The target is AhpF from Bacillota, possibly a single domain of it: MIQVTIPGKGTMTLKVLVLDYNGTLALDGKMFESVKDNLLQLSSFVEIHILTADTYGTVARQCKGLPVEVKVLESLDHTTEKADYLLQFNNQEIIAIGNGANDQLMLERAHLGIAVIGLEGASIQTLLSADLVVNRIEDAFGLLIVTQRLKATLRR

Our starting binder is a 123-residue nanobody: EVQLVESGGGVVQPGGSLRLSCAASGFIISNHGNYWYRQAAGIERELIASINTAGNIFYVDSVKGRFTISRDNSENTMYLQMNSLRAEDTGLYYCASLVFVGKDGYITFEKYWGQGTLVTVSS

Numbering runs sequentially along each chain, with no antibody scheme. Every structure and binding effect here is predicted by computation, and none is measured.

The site centres on a target helix carrying Leu40, Gln41, Ser43, Ser44 and Phe45, flanked by the stretch from Gly65 to Glu69 and a patch around Ile145. We compare each variant with the parent sequence, meaning the best design so far.

## Step 1: G105A

We begin in the binder's CDR3, where Gly105 grazes target Val146. With alanine, predicted binding is essentially unchanged, so glycine stays. Ala105 brushes target Val146 and Gln148, probably too lightly to matter.

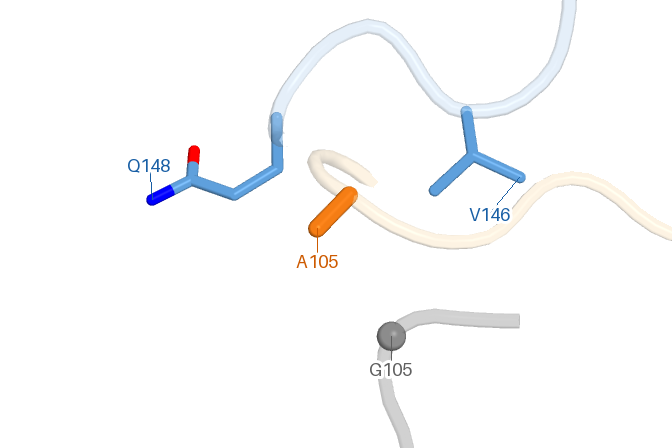
G105A near target Val146 and Gln148, with the old binder laid onto the new pose (old side chain gray, new orange, target blue). In every panel, a dashed line is a polar contact in that particular model; the text counts only contacts that most of the models share.

## Step 2: T53I

In CDR2, Thr53 hydrogen-bonds to the backbone of target Ser44, partly through its own backbone. Isoleucine is predicted to impair binding and is dropped. The variant has no reliable pose, but removing a hydroxyl and adding bulk plausibly disturbs this close polar fit.

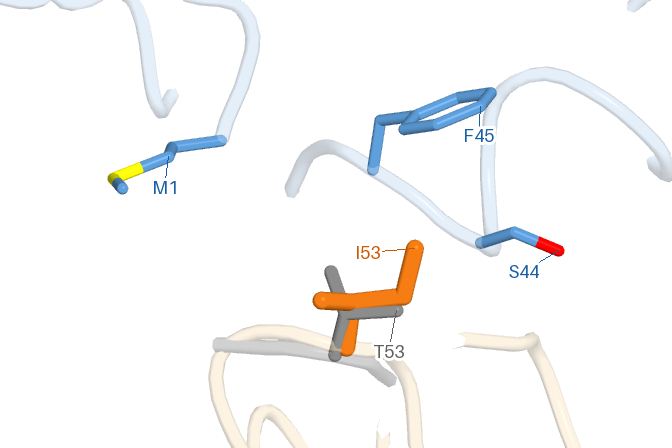
T53I beside target Met1, Ser44 and Phe45.

## Step 3: F58L and F109N

Now two binder rings change together: Phe58 in CDR2 rests on target Pro67 and Val68, and Phe109 in CDR3 on target Gln41 and Phe45. The pair is far inferior by the score, and we keep neither. No dependable complex emerges. Lost aromatic packing is a likely cause, though we cannot divide the blame.

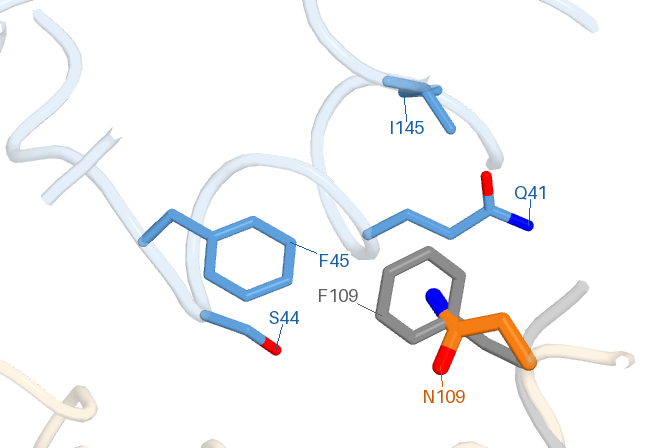
F109N laid onto the earlier design's pose, near target Gln41, Ser44, Phe45 and Ile145.

## Step 4: F58P

Here only binder Phe58 changes, over target Pro67 and Val68. Proline is expected to reduce affinity sharply, so the ring remains. The binder cannot be placed with confidence. Proline may both remove the packing surface and distort the local backbone.

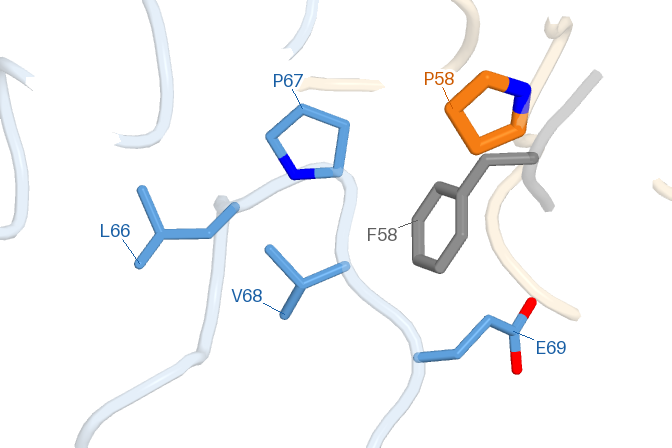
F58P against target Leu66 to Glu69.

## Step 5: V101D

Val101, in CDR3, has no lasting contact with the target. Aspartate is predicted to improve binding, and V101D enters the parent sequence. Asp101 has no steady partner either, so the contacts leave the gain unexplained.

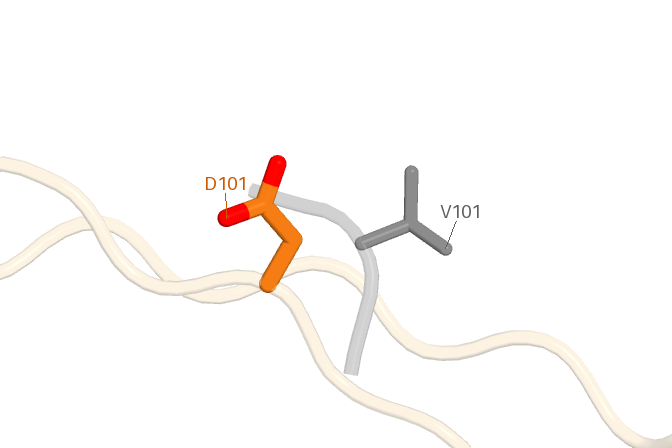
V101D, with no target residue close enough to draw.

## Step 6: F109Q

We return to binder Phe109, which lies against target Gln41 and Phase45's aromatic side chain. Glutamine scores about level and is not adopted. It keeps both contacts and hydrogen-bonds to target Ser44. Elsewhere, binder Thr53 and Asn56 gain contacts while Asn52 and Leu98 lose some. These shifts may cancel, and a ring is apparently optional here.

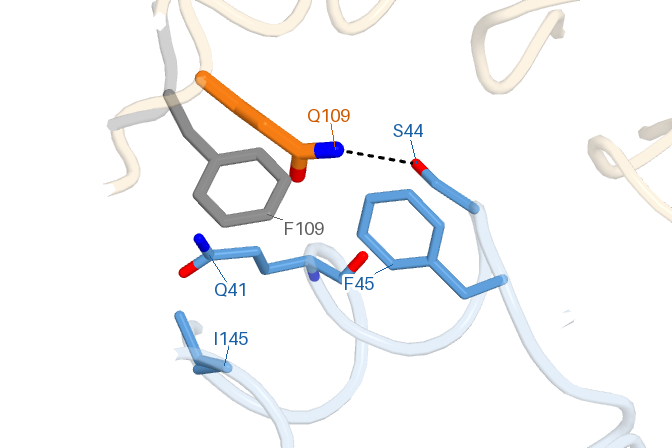
F109Q among target Gln41, Ser44, Phe45 and Ile145.

## Step 7: N31D

Asn31 in CDR1 does not consistently touch the target. Aspartate leaves expected affinity about where it was, and the parent sequence stands. Asp31 also finds no partner, and added negative charge evidently does not help everywhere.

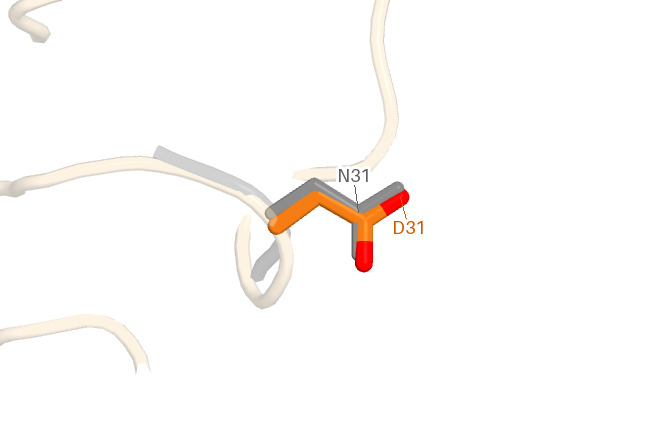
N31D, with no target residue within drawing range.

## Step 8: Y35T and F109Y

Tyr35 in CDR1 leans on target Leu40 and hydrogen-bonds to Ser43 and Ser44, while binder Phe109 meets target Gln41 and Phe45. Changing both is roughly neutral by the score, and neither mutation is kept. Thr35 loses steady contact, and Tyr109 holds only target Gln41. Binder Leu47 and Leu98 also shed contacts, but new packing by binder Thr53 and Phe100 against the target helix may compensate.

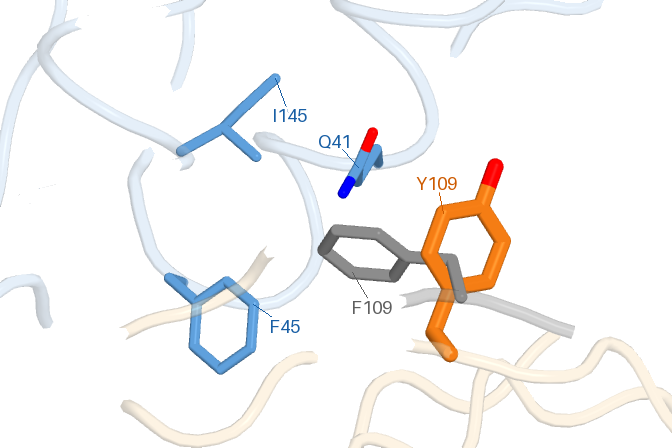
F109Y beside target Gln41, Phe45 and Ile145.

## Step 9: Y35Q

What about changing only binder Tyr35, the partner of target Leu40, Ser43 and Ser44? Glutamine is inferior by the score, so tyrosine stays. Gln35 makes no stable contact. Threonine lost those interactions too, but with compensating contacts that are not seen here, which may explain the difference.

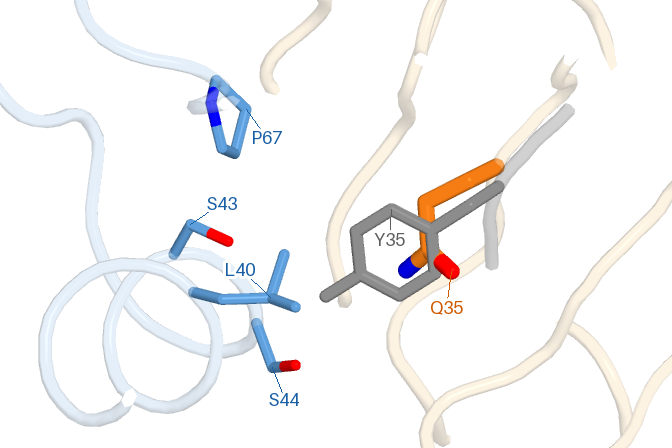
Y35Q with target Leu40, Ser43, Ser44 and Pro67.

## Step 10: G105H

In the current parent sequence, binder Gly105 shares a backbone-to-backbone hydrogen bond with target Thr147. Histidine is predicted to impair binding severely and is discarded. There is no trustworthy pose to inspect. Since alanine was tolerated earlier, the larger ring may simply lack room.

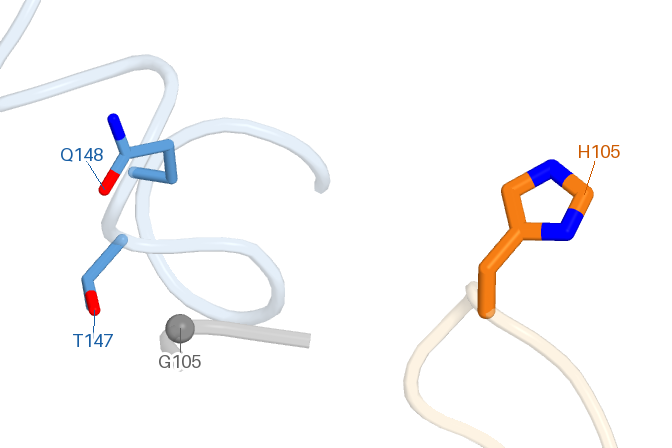
G105H laid onto the earlier design's pose, near target Thr147 and Gln148.

## Step 11: K103D

This mutation reverses the charge of CDR3's Lys103, which has no regular target partner. It is expected to enhance affinity, and we carry it forward. Asp103 also lacks steady contact, so longer-range electrostatics or loop shape can only be guesses at the cause.

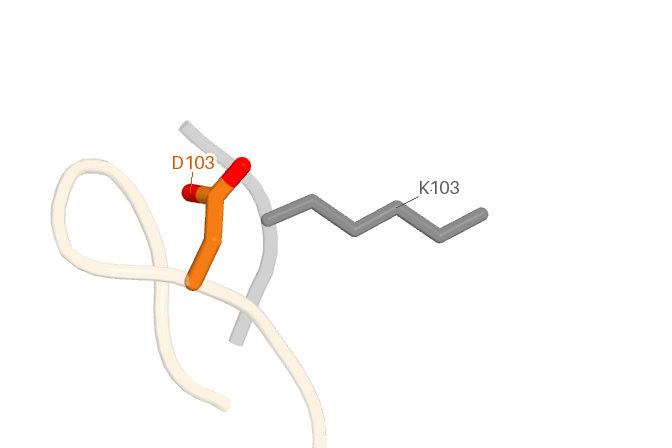
K103D, with no target residue near enough to show.

## Step 12: K111M

Further along CDR3, Lys111 just skims target Leu40. Methionine is superior by the score and joins the parent sequence. Its contact with Leu40 remains faint and explains little, though an uncharged, greasy side chain may suit a leucine neighbour better.

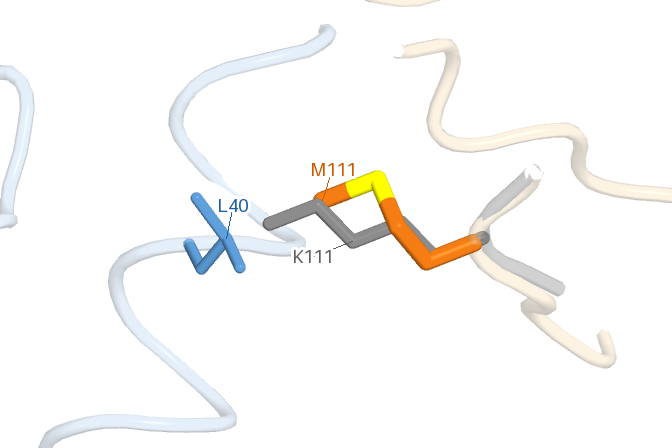
K111M next to target Leu40.

## Step 13: I28T

Ile28 in CDR1 makes no sustained contact with the target. Predicted binding hardly moves with threonine, so isoleucine remains. Thr28 is equally unengaged, which is probably why its polarity matters little.

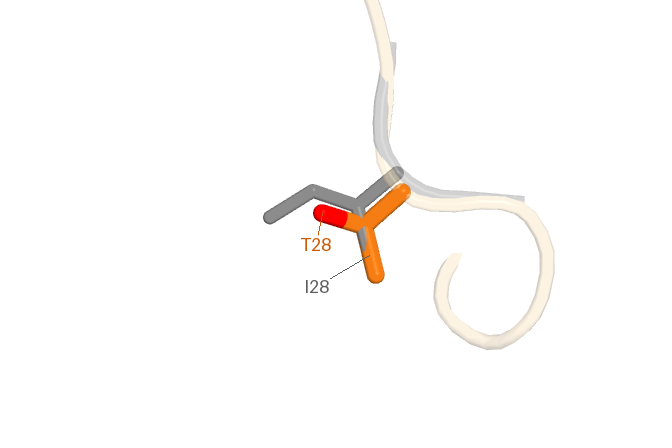
I28T, with no target residue close enough to appear.

## Step 14: N52D and F58Y

In CDR2, Asn52 hydrogen-bonds to the backbone of target Ser43 and sits against Ser44, while binder Phe58 covers target Pro67, Val68 and Glu69. Together the mutations are expected to reduce affinity, and both are set aside. Asp52 keeps Ser44 but loses the bond, perhaps because its side chain cannot donate one. Tyr58 keeps Pro67 and Val68 but loses Glu69. Either loss could matter.

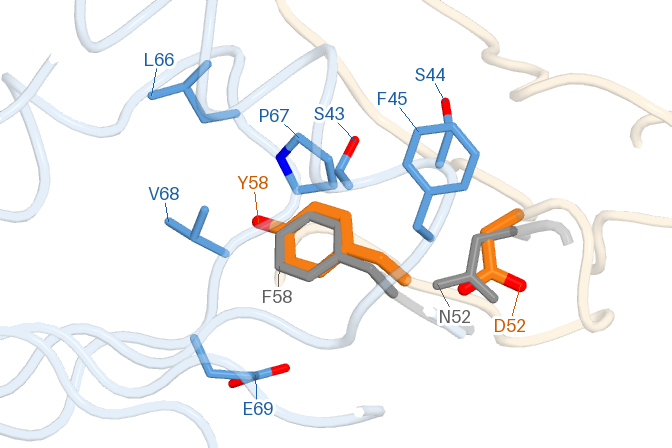
N52D and F58Y with target Ser43 to Phe45 and Leu66 to Glu69.

## Step 15: N52V

Now binder Asn52 changes alone, at its contact with target Ser43 and Ser44. Valine is predicted to impair binding, so we retain asparagine. Val52 still touches Ser44, but the Ser43 bond disappears, as does the backbone pairing of binder Thr53 with target Ser44. A branched, nonpolar residue seems to unsettle its neighbour too.

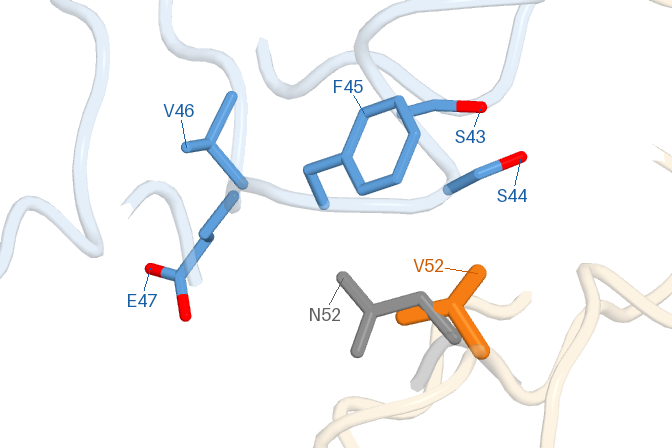
N52V alongside target Ser43 to Glu47.

## Step 16: S50Y and N52T

Ser50 in CDR2 lightly touches target Pro67, and binder Asn52 again starts against target Ser43 and Ser44. By the score, this variant is far inferior, and the parent sequence stands. No convincing pose results. Tyrosine may crowd the interface while threonine disturbs the polar fit, but we cannot separate their effects.

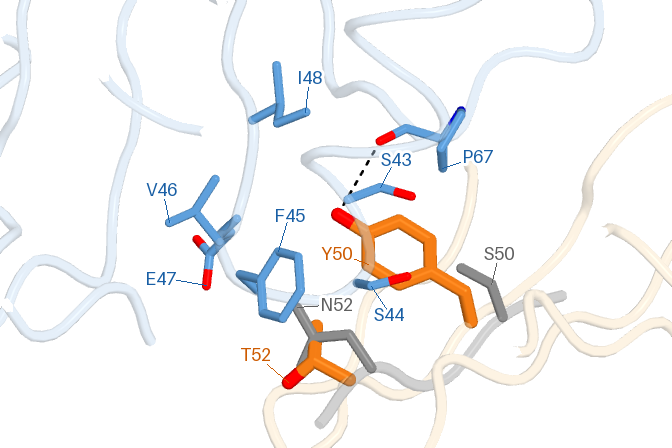
S50Y and N52T with target Ser43 to Ile48 and Pro67.

## Step 17: I57T and L98Q

Ile57 in CDR2 has no persistent target contact, whereas Leu98 in CDR3 presses against target Leu40 and Gln41. The pair is expected to enhance affinity, and both mutations are kept. Thr57 remains unengaged. Gln98 still lies against target Gln41 and hydrogen-bonds to Ser44 and the backbones of Leu40 and Gln41. Binder Tyr35, Asn52 and Ala54 gain contacts with target Ser44, Phe45 and Met1 respectively, although Asn52 loses its Ser43 bond. Glutamine's bonds are a plausible explanation, but neither mutation is tested alone.

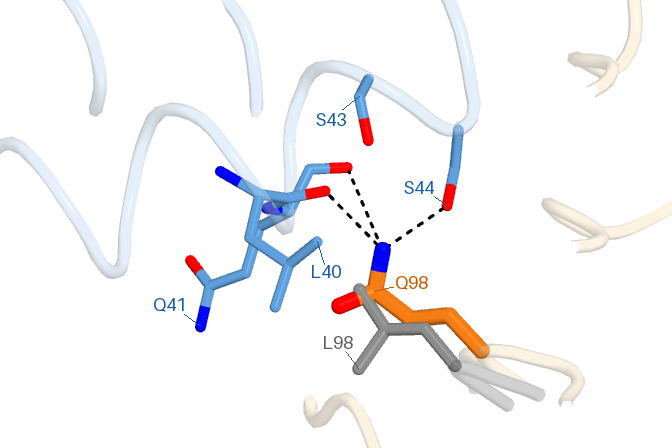
L98Q against target Leu40, Gln41, Ser43 and Ser44.

## What the predictions favor

The best design, far superior to the start by the score, carries I57T, L98Q, V101D, K103D and K111M: EVQLVESGGGVVQPGGSLRLSCAASGFIISNHGNYWYRQAAGIERELIASINTAGNTFYVDSVKGRFTISRDNSENTMYLQMNSLRAEDTGLYYCASQVFDGDDGYITFEMYWGQGTLVTVSS

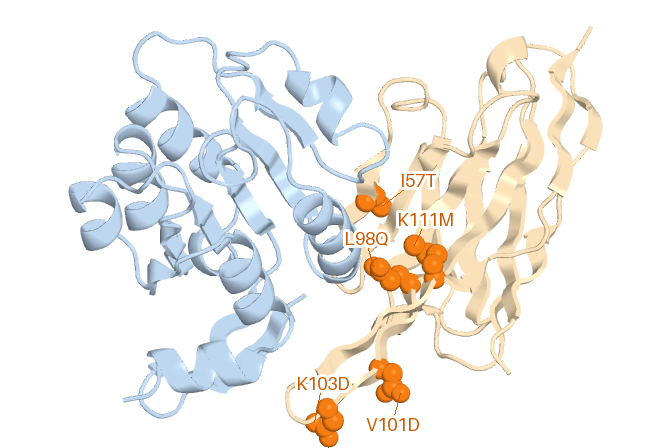
The final complex, with the target pale blue, the binder pale orange and side chains that differ from the start as orange spheres.

In this confidently modelled interface, binder Tyr35, Thr53 and Gln98 all hydrogen-bond to target Ser44, with binder Asn52 packed alongside. The predictions favor polar groups that reach this helix: tyrosine at 35, asparagine at 52, threonine at 53 and, in company with Thr57, glutamine at 98.

Around that centre they favor packing. Binder Phe58 covers target Pro67 to Glu69, and binder Lys64 forms a salt bridge with Glu69. Binder Phe100, Ile107 and Phe109 cover target Phe45 and Ile145 between them, though glutamine also serves at 109. Methionine is preferred to lysine at binder 111, now resting on target Leu40, and aspartate is favored at binder 101 and 103 without steady contact.

On the binder, the predictions argue against proline at 58, bulk at 105 and possibly 50, branched hydrophobic residues at 52 and 53, and giving up Tyr35's contacts without compensation.